Biochemist: The target is small ribosomal subunit protein uS19, or possibly one domain of it: MSRSVSKGPFVDLHLVNKVLSARQNNDKKPIKTWSRRSTILPDFIGLTISVHNGRQHVPVFVTENMVGHKLGEFSHTRTFKGHAGDKKAAGSKR

The starting design is a 63-residue minibinder: SEAYRRALIRLFAEMHRRIGERRGRMSDRELRRLVDRSTRKYGLPEWRDAAVQIFRPPVKRAQ

The predicted pose of the binder on its target:
Amino acid sequence: MSRSVSKGPFVDLHLVNKVLSARQNNDKKPIKTWSRRSTILPDFIGLTISVHNGRQHVPVFVTENMVGHKLGEFSHTRTFKGHAGDKKAAGSKR
Amino acid sequence: SEAYRRALIRLFAEMHRRIGERRGRMSDRELRRLVDRSTRKYGLPEWRDAAVQIFRPPVKRAQ
């Protein structure tokens, strides 16, 4: 087992450049990426990043609470069948 | 953690402000000094290399 050389965060510079360009142009179109390992930067807040989960791009609207996490944490594979949002509505059955 | 997230947001806000004031006219040496000081200020020394890469102007790659 070799030691990882992950002394600092991983950031996909191609993705970052797309984000910065979109912010400069006030472009709100979703940004597609495969970079599940990329750390979510403050610059990402308010954008939708469509992250590939191995099958399809899953749109992820980036909020402040996501900063510092990796994009892949929010692009789940399709293993959850339930409609969690429907079940989590206030006062509804689970 | 919340402290990490907050520090990161503040670091990036400061970097954008400082670089914007210079209109991006910052030598690589000046950028590295700013990054070193700012990452230390917010307790994020592991972000030094990444921040340099993020805030460096695009450069044509050598063949």
């Amino acid at each position: 087992m070799s030691r990882s050389v992950s002394k600092g965060p991983f950031v996909d510079l191609h993705l970052v450049n797309k984000v910065l360009s979109a912010r400069q142009n006030n472009d709100k179109k979703p940004i597609k990426t495969w970079s599940r390992r990329s750390t979510i930067l403050p610059d990402f807040i308010g954008l939708t990043i469509s992250v590939h989960n191995g099958r399809q791009h899953v749109p992820v609207f980036v909020t402040e609470n996501m900063v510092g996490h990796k994009l892949g944490e929010f692009s789940h594979t399709r293993t959850f069948k339930g409609h969690a949002g429907d079940k989590k509505a206030a006062g509804s059955k689970r | 953690s919340e402290a990490y997230r907050r520090a990161l947001i503040r670091l990036f806000a400061e970097m954008h402000r400082r670089i914007g004031e210079r209109r991006g006219r910052m030598s690589d040496r000046e950028l590295r000094r700013l990054v070193d000081r700012s990452t230390r200020k917010y307790g994020l020394p592991e972000w030094r290399d990444a921040a340099v890469q993020i805030f460096r102007p695009p450069v044509k790659r050598a063949q």

Where do they meet?

Structural biologist: On binder helix 1, Y4, R5, L8, I9 and F12 cover the target's L41, P42, E64, N65, V67 and G68, while H16 hydrogen-bonds to its D43. On helix 3, W47, Q53 and I54 meet the target's P9, V11, L13, T39 and L41. All structures and binding outcomes here are computed, with no measurements behind them.

Biochemist: So if I introduce L8A, does predicted binding go down?

Structural biologist: Yes, it drops steeply. The leucine in helix 1 rests on the target's V67, whereas alanine only grazes V67 and P42. Binder Y4 leaves G68, and W47 trades V11 and T39 for P42. Alanine is probably too short to fill this hydrophobic spot.

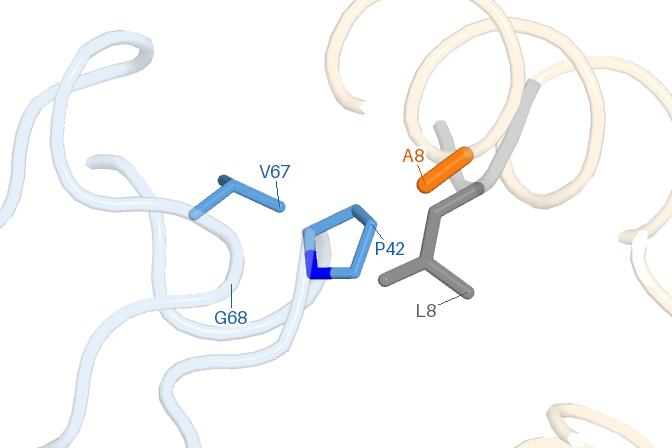
L8A near the target's P42, V67 and G68, with the old side chain gray, the new one orange and target residues blue. Here and below, any dashes link polar atoms that lie close in one sampled model; only those that persist from model to model count as bonds in the text.

Biochemist: Does P57I strengthen or weaken the modelled complex?

Structural biologist: Strengthens it. The proline in helix 3 has no steady contact, but isoleucine lies against the target's V16, N17 and L20. Binder R23 also reaches L20, although H16 stops packing against D43. Covering more nonpolar surface may explain the gain, and losing proline may also help the helix. This variant becomes the incumbent.

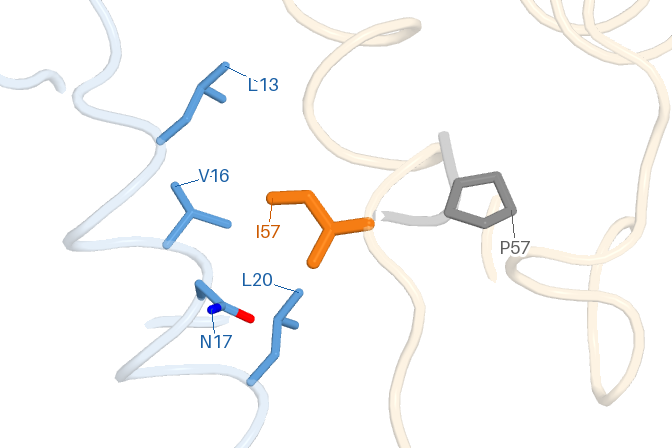
P57I beside the target's L13, V16, N17 and L20.

Biochemist: Is predicted binding better after A7G/L11F/P45E, or not?

Structural biologist: Better, yes. None of these positions, 7 and 11 in helix 1 or 45 in helix 3, steadily touches the target before or after. Elsewhere, binder R5 packs against E64, H16 against D43 and P58 against L20, while R23 leaves L20. The effect looks indirect, and no single change can take the credit. All three join I57 in the new incumbent.

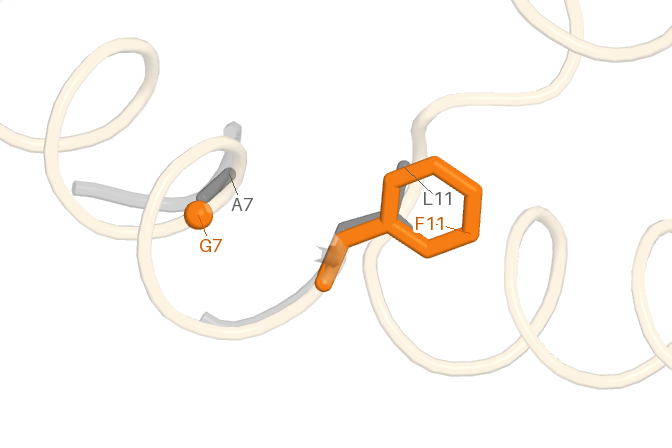
A7G and L11F, with no target residue close enough to draw.

Biochemist: If I add F12Y, does predicted binding go down?

Structural biologist: Yes, it drops. Phenylalanine in helix 1 covers the target's L41 and P42. Tyrosine keeps both and reaches D43, but binder R5 loses its packing on E64. The hydroxyl may be a poor fit at the edge of this nonpolar patch, so F12 stays.

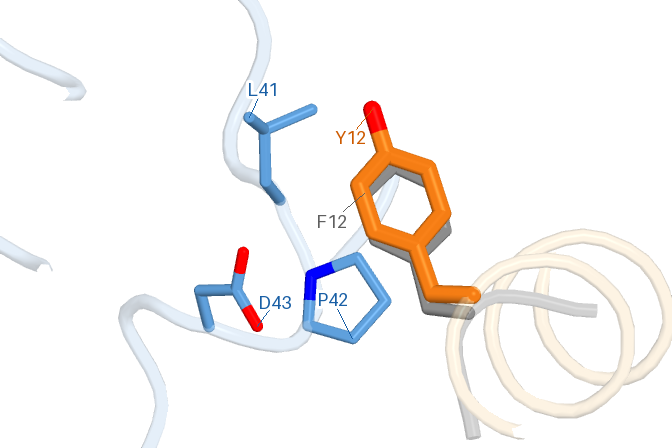
F12Y with the target's L41, P42 and D43.

Biochemist: Does I57E/P58V/R61K strengthen or weaken the computed complex?

Structural biologist: Does neither, so the incumbent stands. Along helix 3, glutamate 57 keeps only the target's N17, and valine 58 meets L20 as proline does. The incumbent's R61 hydrogen-bonds to the target's N17, S21 and Q24. Lysine keeps the S21 bond, bonds to Q24 through backbone and leans on L20. Binder R5 no longer packs against E64. Losing the isoleucine has no evident cost here, though the other changes could be compensating.

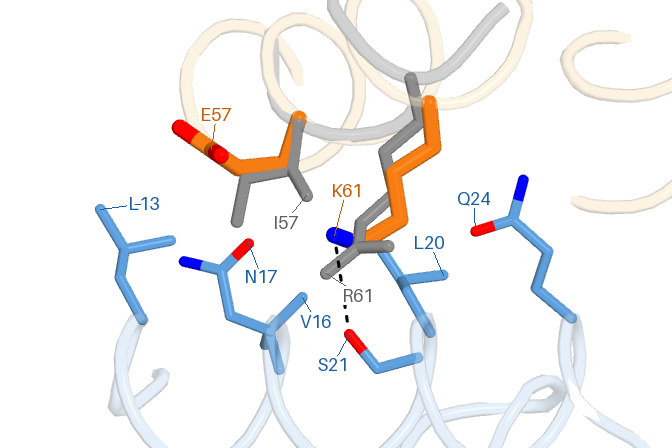
I57E and R61K along the target's V16, N17, L20, S21 and Q24.

Biochemist: Is binding expected to be better after R5S/A50E/Q53K?

Structural biologist: No, it's much worse, and no reliable arrangement emerges. In the incumbent, R5 forms a salt bridge with the target's E64 and lies along N65 and V67, A50 brushes P9, and Q53 rests on L13. Serine cannot supply that salt bridge, and the other changes put charges near nonpolar residues. Any of these could be responsible.

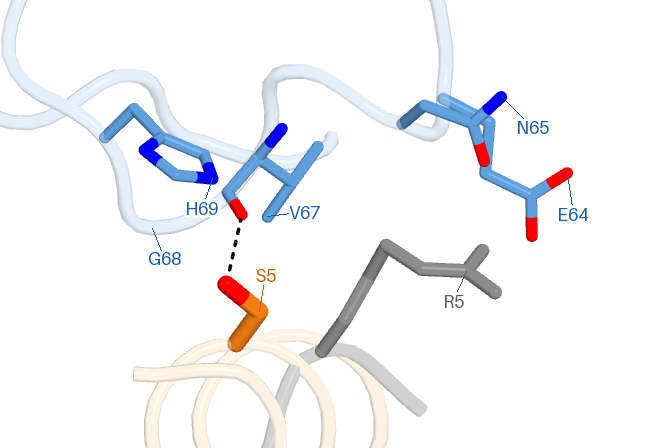
R5S near the target's E64, N65 and V67.

Biochemist: So if I introduce I57L, does modelled binding go down?

Structural biologist: Yes, it falls. Leucine keeps the target's V16 and N17 but misses L20. Binder P58 also leaves L20, and R61 loses hydrogen bonds to N17 and S21. The different branching may reseat this end of helix 3. Still, the variant with glutamate here holds level, so contact with L20 at position 57 can't be the whole explanation.

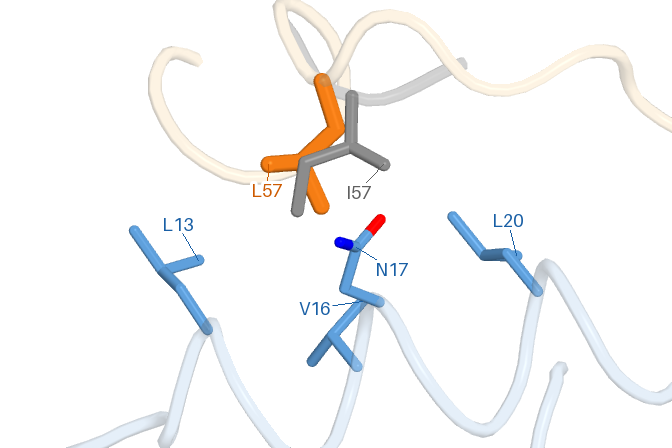
I57L facing the target's V16, N17 and L20.

Biochemist: Does L8Y strengthen or weaken the predicted complex?

Structural biologist: Weakens it sharply. The binder has no dependable placement, so there are no new contacts to read. My inference is that a large ring with a hydroxyl suits the space by the target's V67 less well than leucine does.

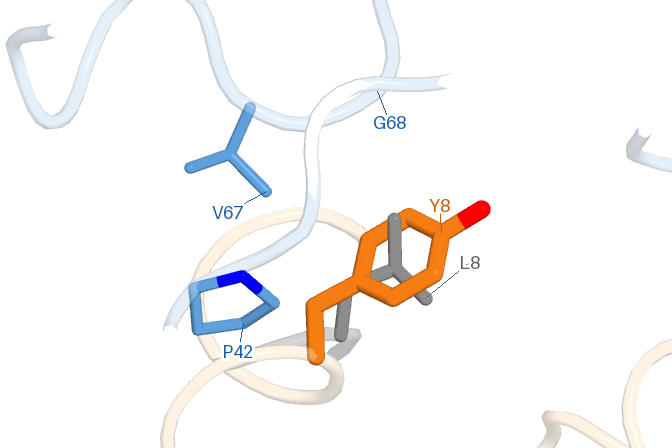
L8Y near the target's P42, V67 and G68.

Biochemist: Is predicted binding better after L8Y/I9L/R61L, or not?

Structural biologist: Not. It's worse, though less so than with L8Y alone. Tyrosine now settles against the target's P42 and V67, and leucine 9 keeps isoleucine's contacts with P42 and E64. Leucine 61 gives up arginine's hydrogen bonds and touches L20. Tyrosine can apparently be accommodated, but I can't say which companion change allows it.

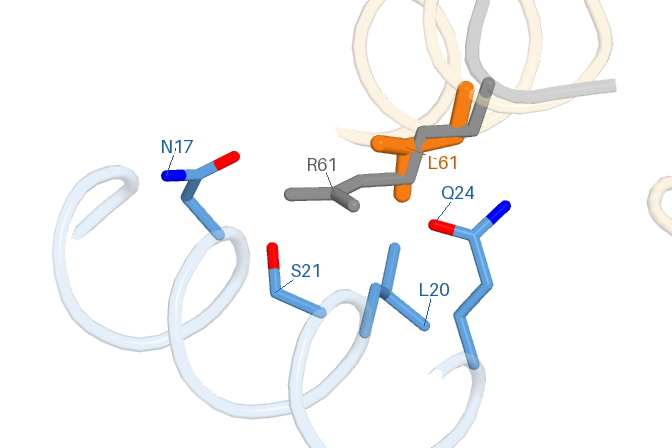
R61L beside the target's N17, L20, S21 and Q24.

Biochemist: If I introduce W47L, does computed binding go down?

Structural biologist: Yes, a long way. Tryptophan in helix 3 spans the target's P9, T39 and L41. Leucine reaches P9, V11 and L41, and the binder shifts. Its L8 leaves V67, Y4 meets P9, and R5 swaps packing on E64 and N65 for hydrogen bonds to the backbone of E64 and V67. The broad ring probably helps position both helices.

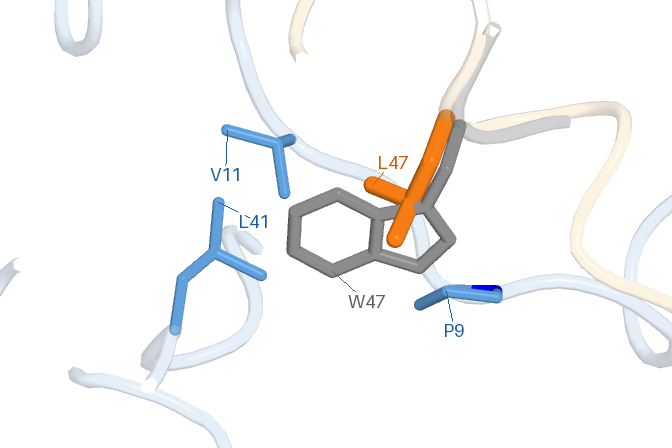
W47L with the target's P9, V11 and L41, the old binder superimposed on the new pose.

Biochemist: Does R61Q strengthen or weaken the modelled complex?

Structural biologist: Does neither. Glutamine only skims the target's N17, L20, S21 and Q24, so arginine's hydrogen bonds appear dispensable. Exposed polar groups can bond to water instead, which may be why. The incumbent keeps R61.

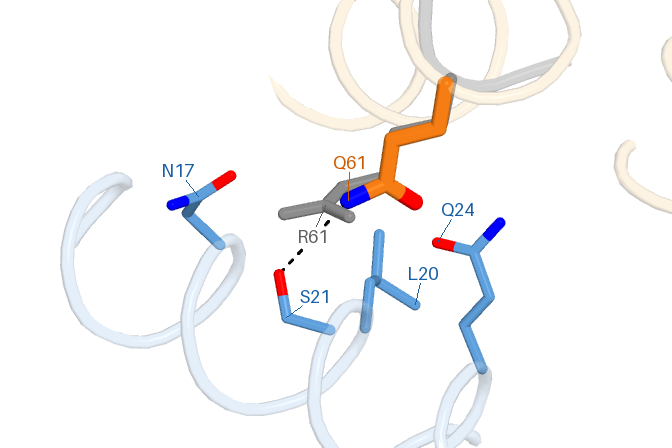
R61Q near the target's N17, L20, S21 and Q24.

Biochemist: Is predicted binding better after E46D?

Structural biologist: Not better; essentially unchanged. Either acidic side chain in helix 3 makes only glancing contact with the target's G8 and P9, so shortening it plausibly matters little. Binder R5 loses packing on E64 without a clear penalty. E46 stays.

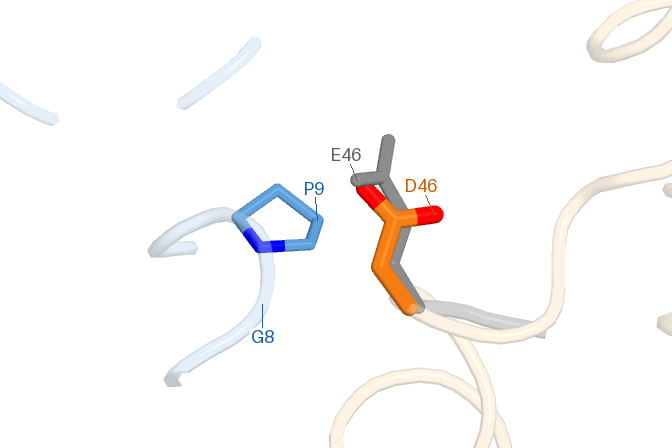
E46D next to the target's G8 and P9.

Biochemist: So if I introduce R5S/R6S/Q53H, does predicted binding go down?

Structural biologist: Yes, it drops heavily. Serine 5 hardly reaches the target's E64 and makes no salt bridge, histidine 53 loses L13, and position 6 has no steady contact either way. The binder shifts, losing packing between its H16 and D43, I54 and V11, and I57 and N17. Losing R5 is a plausible cause, but position 53 changes too.

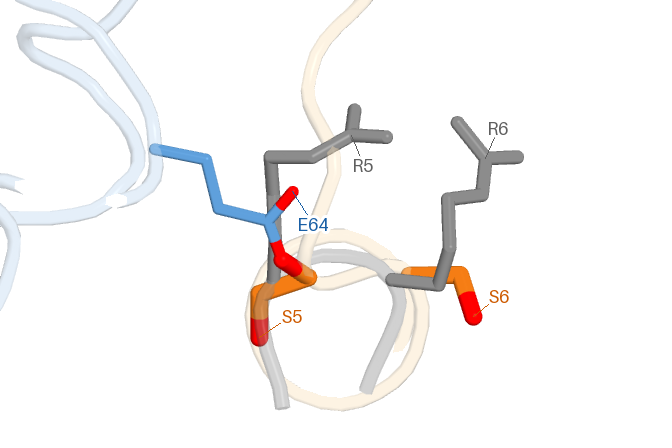
R5S and R6S with the target's E64, the old binder overlaid on the new pose.

Biochemist: Does L8F/F12Y/R61K strengthen or weaken the computed complex?

Structural biologist: Weakens it, despite some added contacts. Phenylalanine 8 reaches the target's L41 and P42 as well as V67, and tyrosine 12 hydrogen-bonds to D43. Lysine 61 merely rests on L20, and binder R5 loses packing on E64. F12Y alone is also unfavorable, so it may contribute, while the effect of L8F can't be separated out.

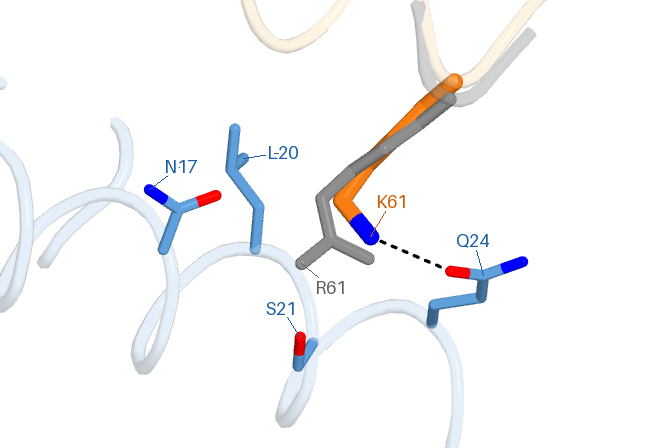
R61K by the target's N17, L20, S21 and Q24.

Biochemist: Is modelled binding better after R6K/H16F/I57M, or not?

Structural biologist: Not. It's far worse. Phenylalanine 16 still touches the target's D43 but cannot replace histidine's hydrogen bond. Methionine 57 trades L20 for L13, and lysine 6, like arginine, stays clear of the target. Binder Y4 gains G68, but R5, I54 and P58 lose packing on E64, L41 and L20 respectively. A nonpolar ring against a carboxylate could be costly, though methionine may share the blame.

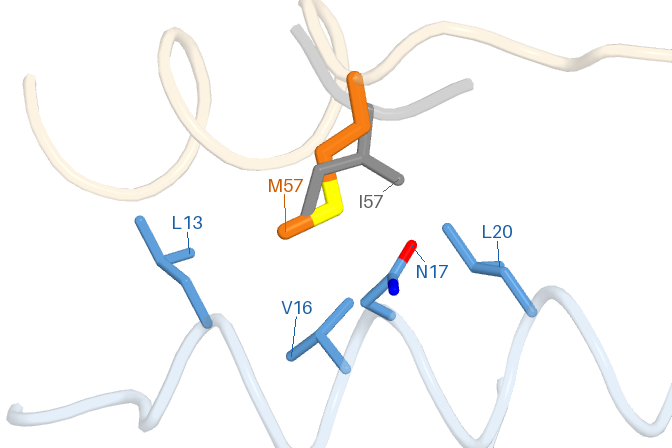
I57M against the target's L13, V16, N17 and L20.

Biochemist: If I introduce G7A/R22A/P58V, does predicted binding go down?

Structural biologist: No, it holds steady, and the incumbent remains. Positions 7 and 22 in helix 1 have no lasting target contact with either residue. Valine 58 touches the target's L20 more lightly than proline, while binder I57 picks up L13. Restoring alanine 7 without a penalty hints that glycine isn't essential.

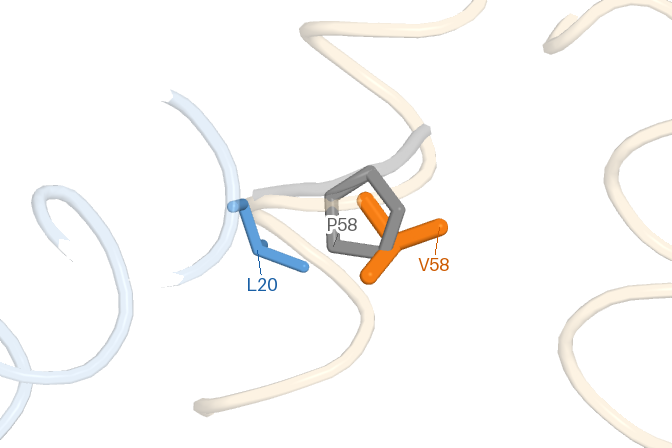
P58V beside the target's L20.

Biochemist: Does R5W/F12I/Q53R strengthen or weaken the modelled complex?

Structural biologist: Weakens it greatly, leaving no trustworthy binding arrangement. Tryptophan cannot form arginine's salt bridge to the target's E64, isoleucine removes the ring covering L41 and P42, and arginine 53 brings a charge toward L13. With all three altered together, the cause stays unresolved.

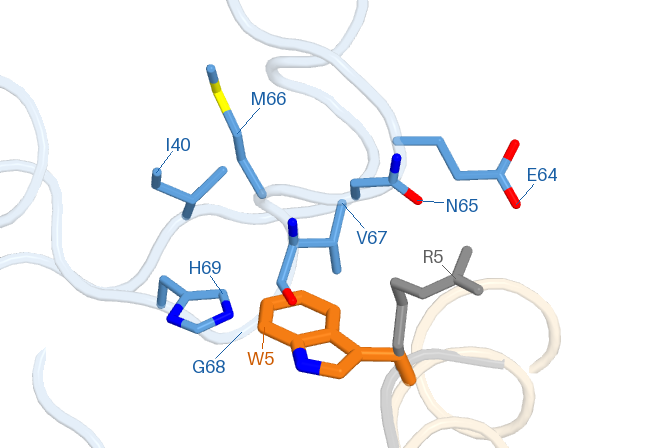
R5W near the target's E64, N65 and V67, the variant superimposed on the earlier design's pose.

Biochemist: Is predicted binding better after Y4F/R5E/I57M?

Structural biologist: No, it's much worse. Glutamate 5 puts a negative charge near the target's E64, loses the salt bridge and only brushes that region. Methionine 57 misses L20, binder P58 leaves it too, and R61 loses hydrogen bonds to N17 and S21. New packing of F4 on G68, L8 on P42 and V59 on L20 doesn't compensate. Charge repulsion may contribute, but it isn't isolated from the other changes.

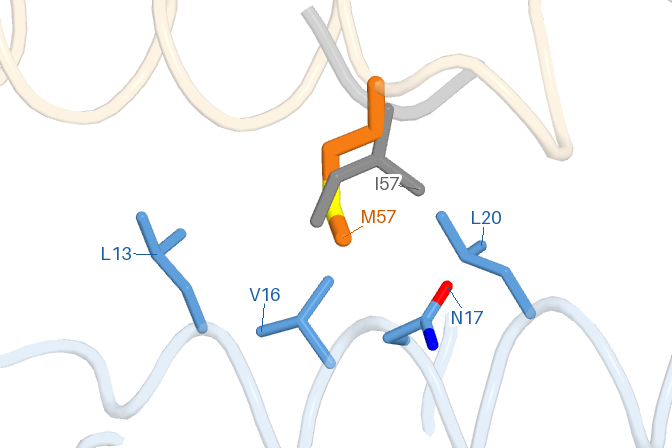
I57M with the target's L13, V16, N17 and L20.

Biochemist: Which design comes out best overall?

Structural biologist: The one carrying A7G/L11F/P45E/P57I. It is predicted to bind far better than the start, with a confidently modelled interface. Its sequence is: SEAYRRGLIRFFAEMHRRIGERRGRMSDRELRRLVDRSTRKYGLEEWRDAAVQIFRIPVKRAQ

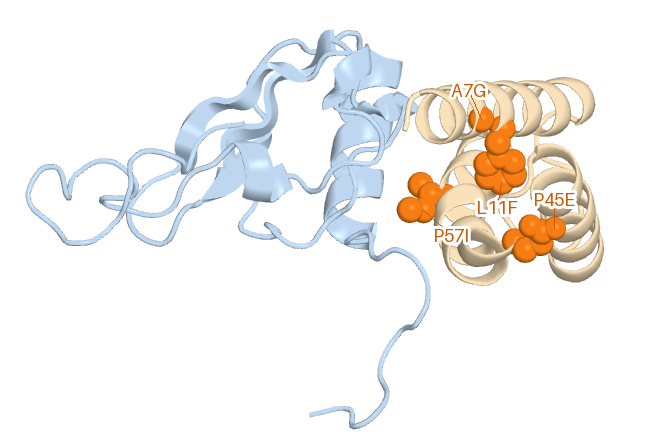
The final complex, with the target pale blue, the binder pale orange and side chains that differ from the start shown as orange spheres.

Biochemist: What does this target want from a binder?

Structural biologist: The predictions favor well-fitted hydrophobic side chains on both helices. The clearest evidence is for binder L8 on the target's V67, F12 on L41 and P42, W47 across P9, T39 and L41, and I57 on V16, N17 and L20. Binder I9 and I54 add packing, though neither is tested alone.

Around that core, they favor a positive R5 facing the target's E64, a hydrogen-bonding H16 at D43, and Q53 against L13. That evidence is weaker, because those positions only change in combinations. Binder positions 46 and 61 tolerate the polar replacements tried singly, and 58 appears to accept valine.

The predictions argue against shrinking L8 or W47, placing tyrosine at 8 or 12, and treating leucine as equivalent to isoleucine at 57. Extra contacts or hydrogen bonds alone don't ensure better predicted binding.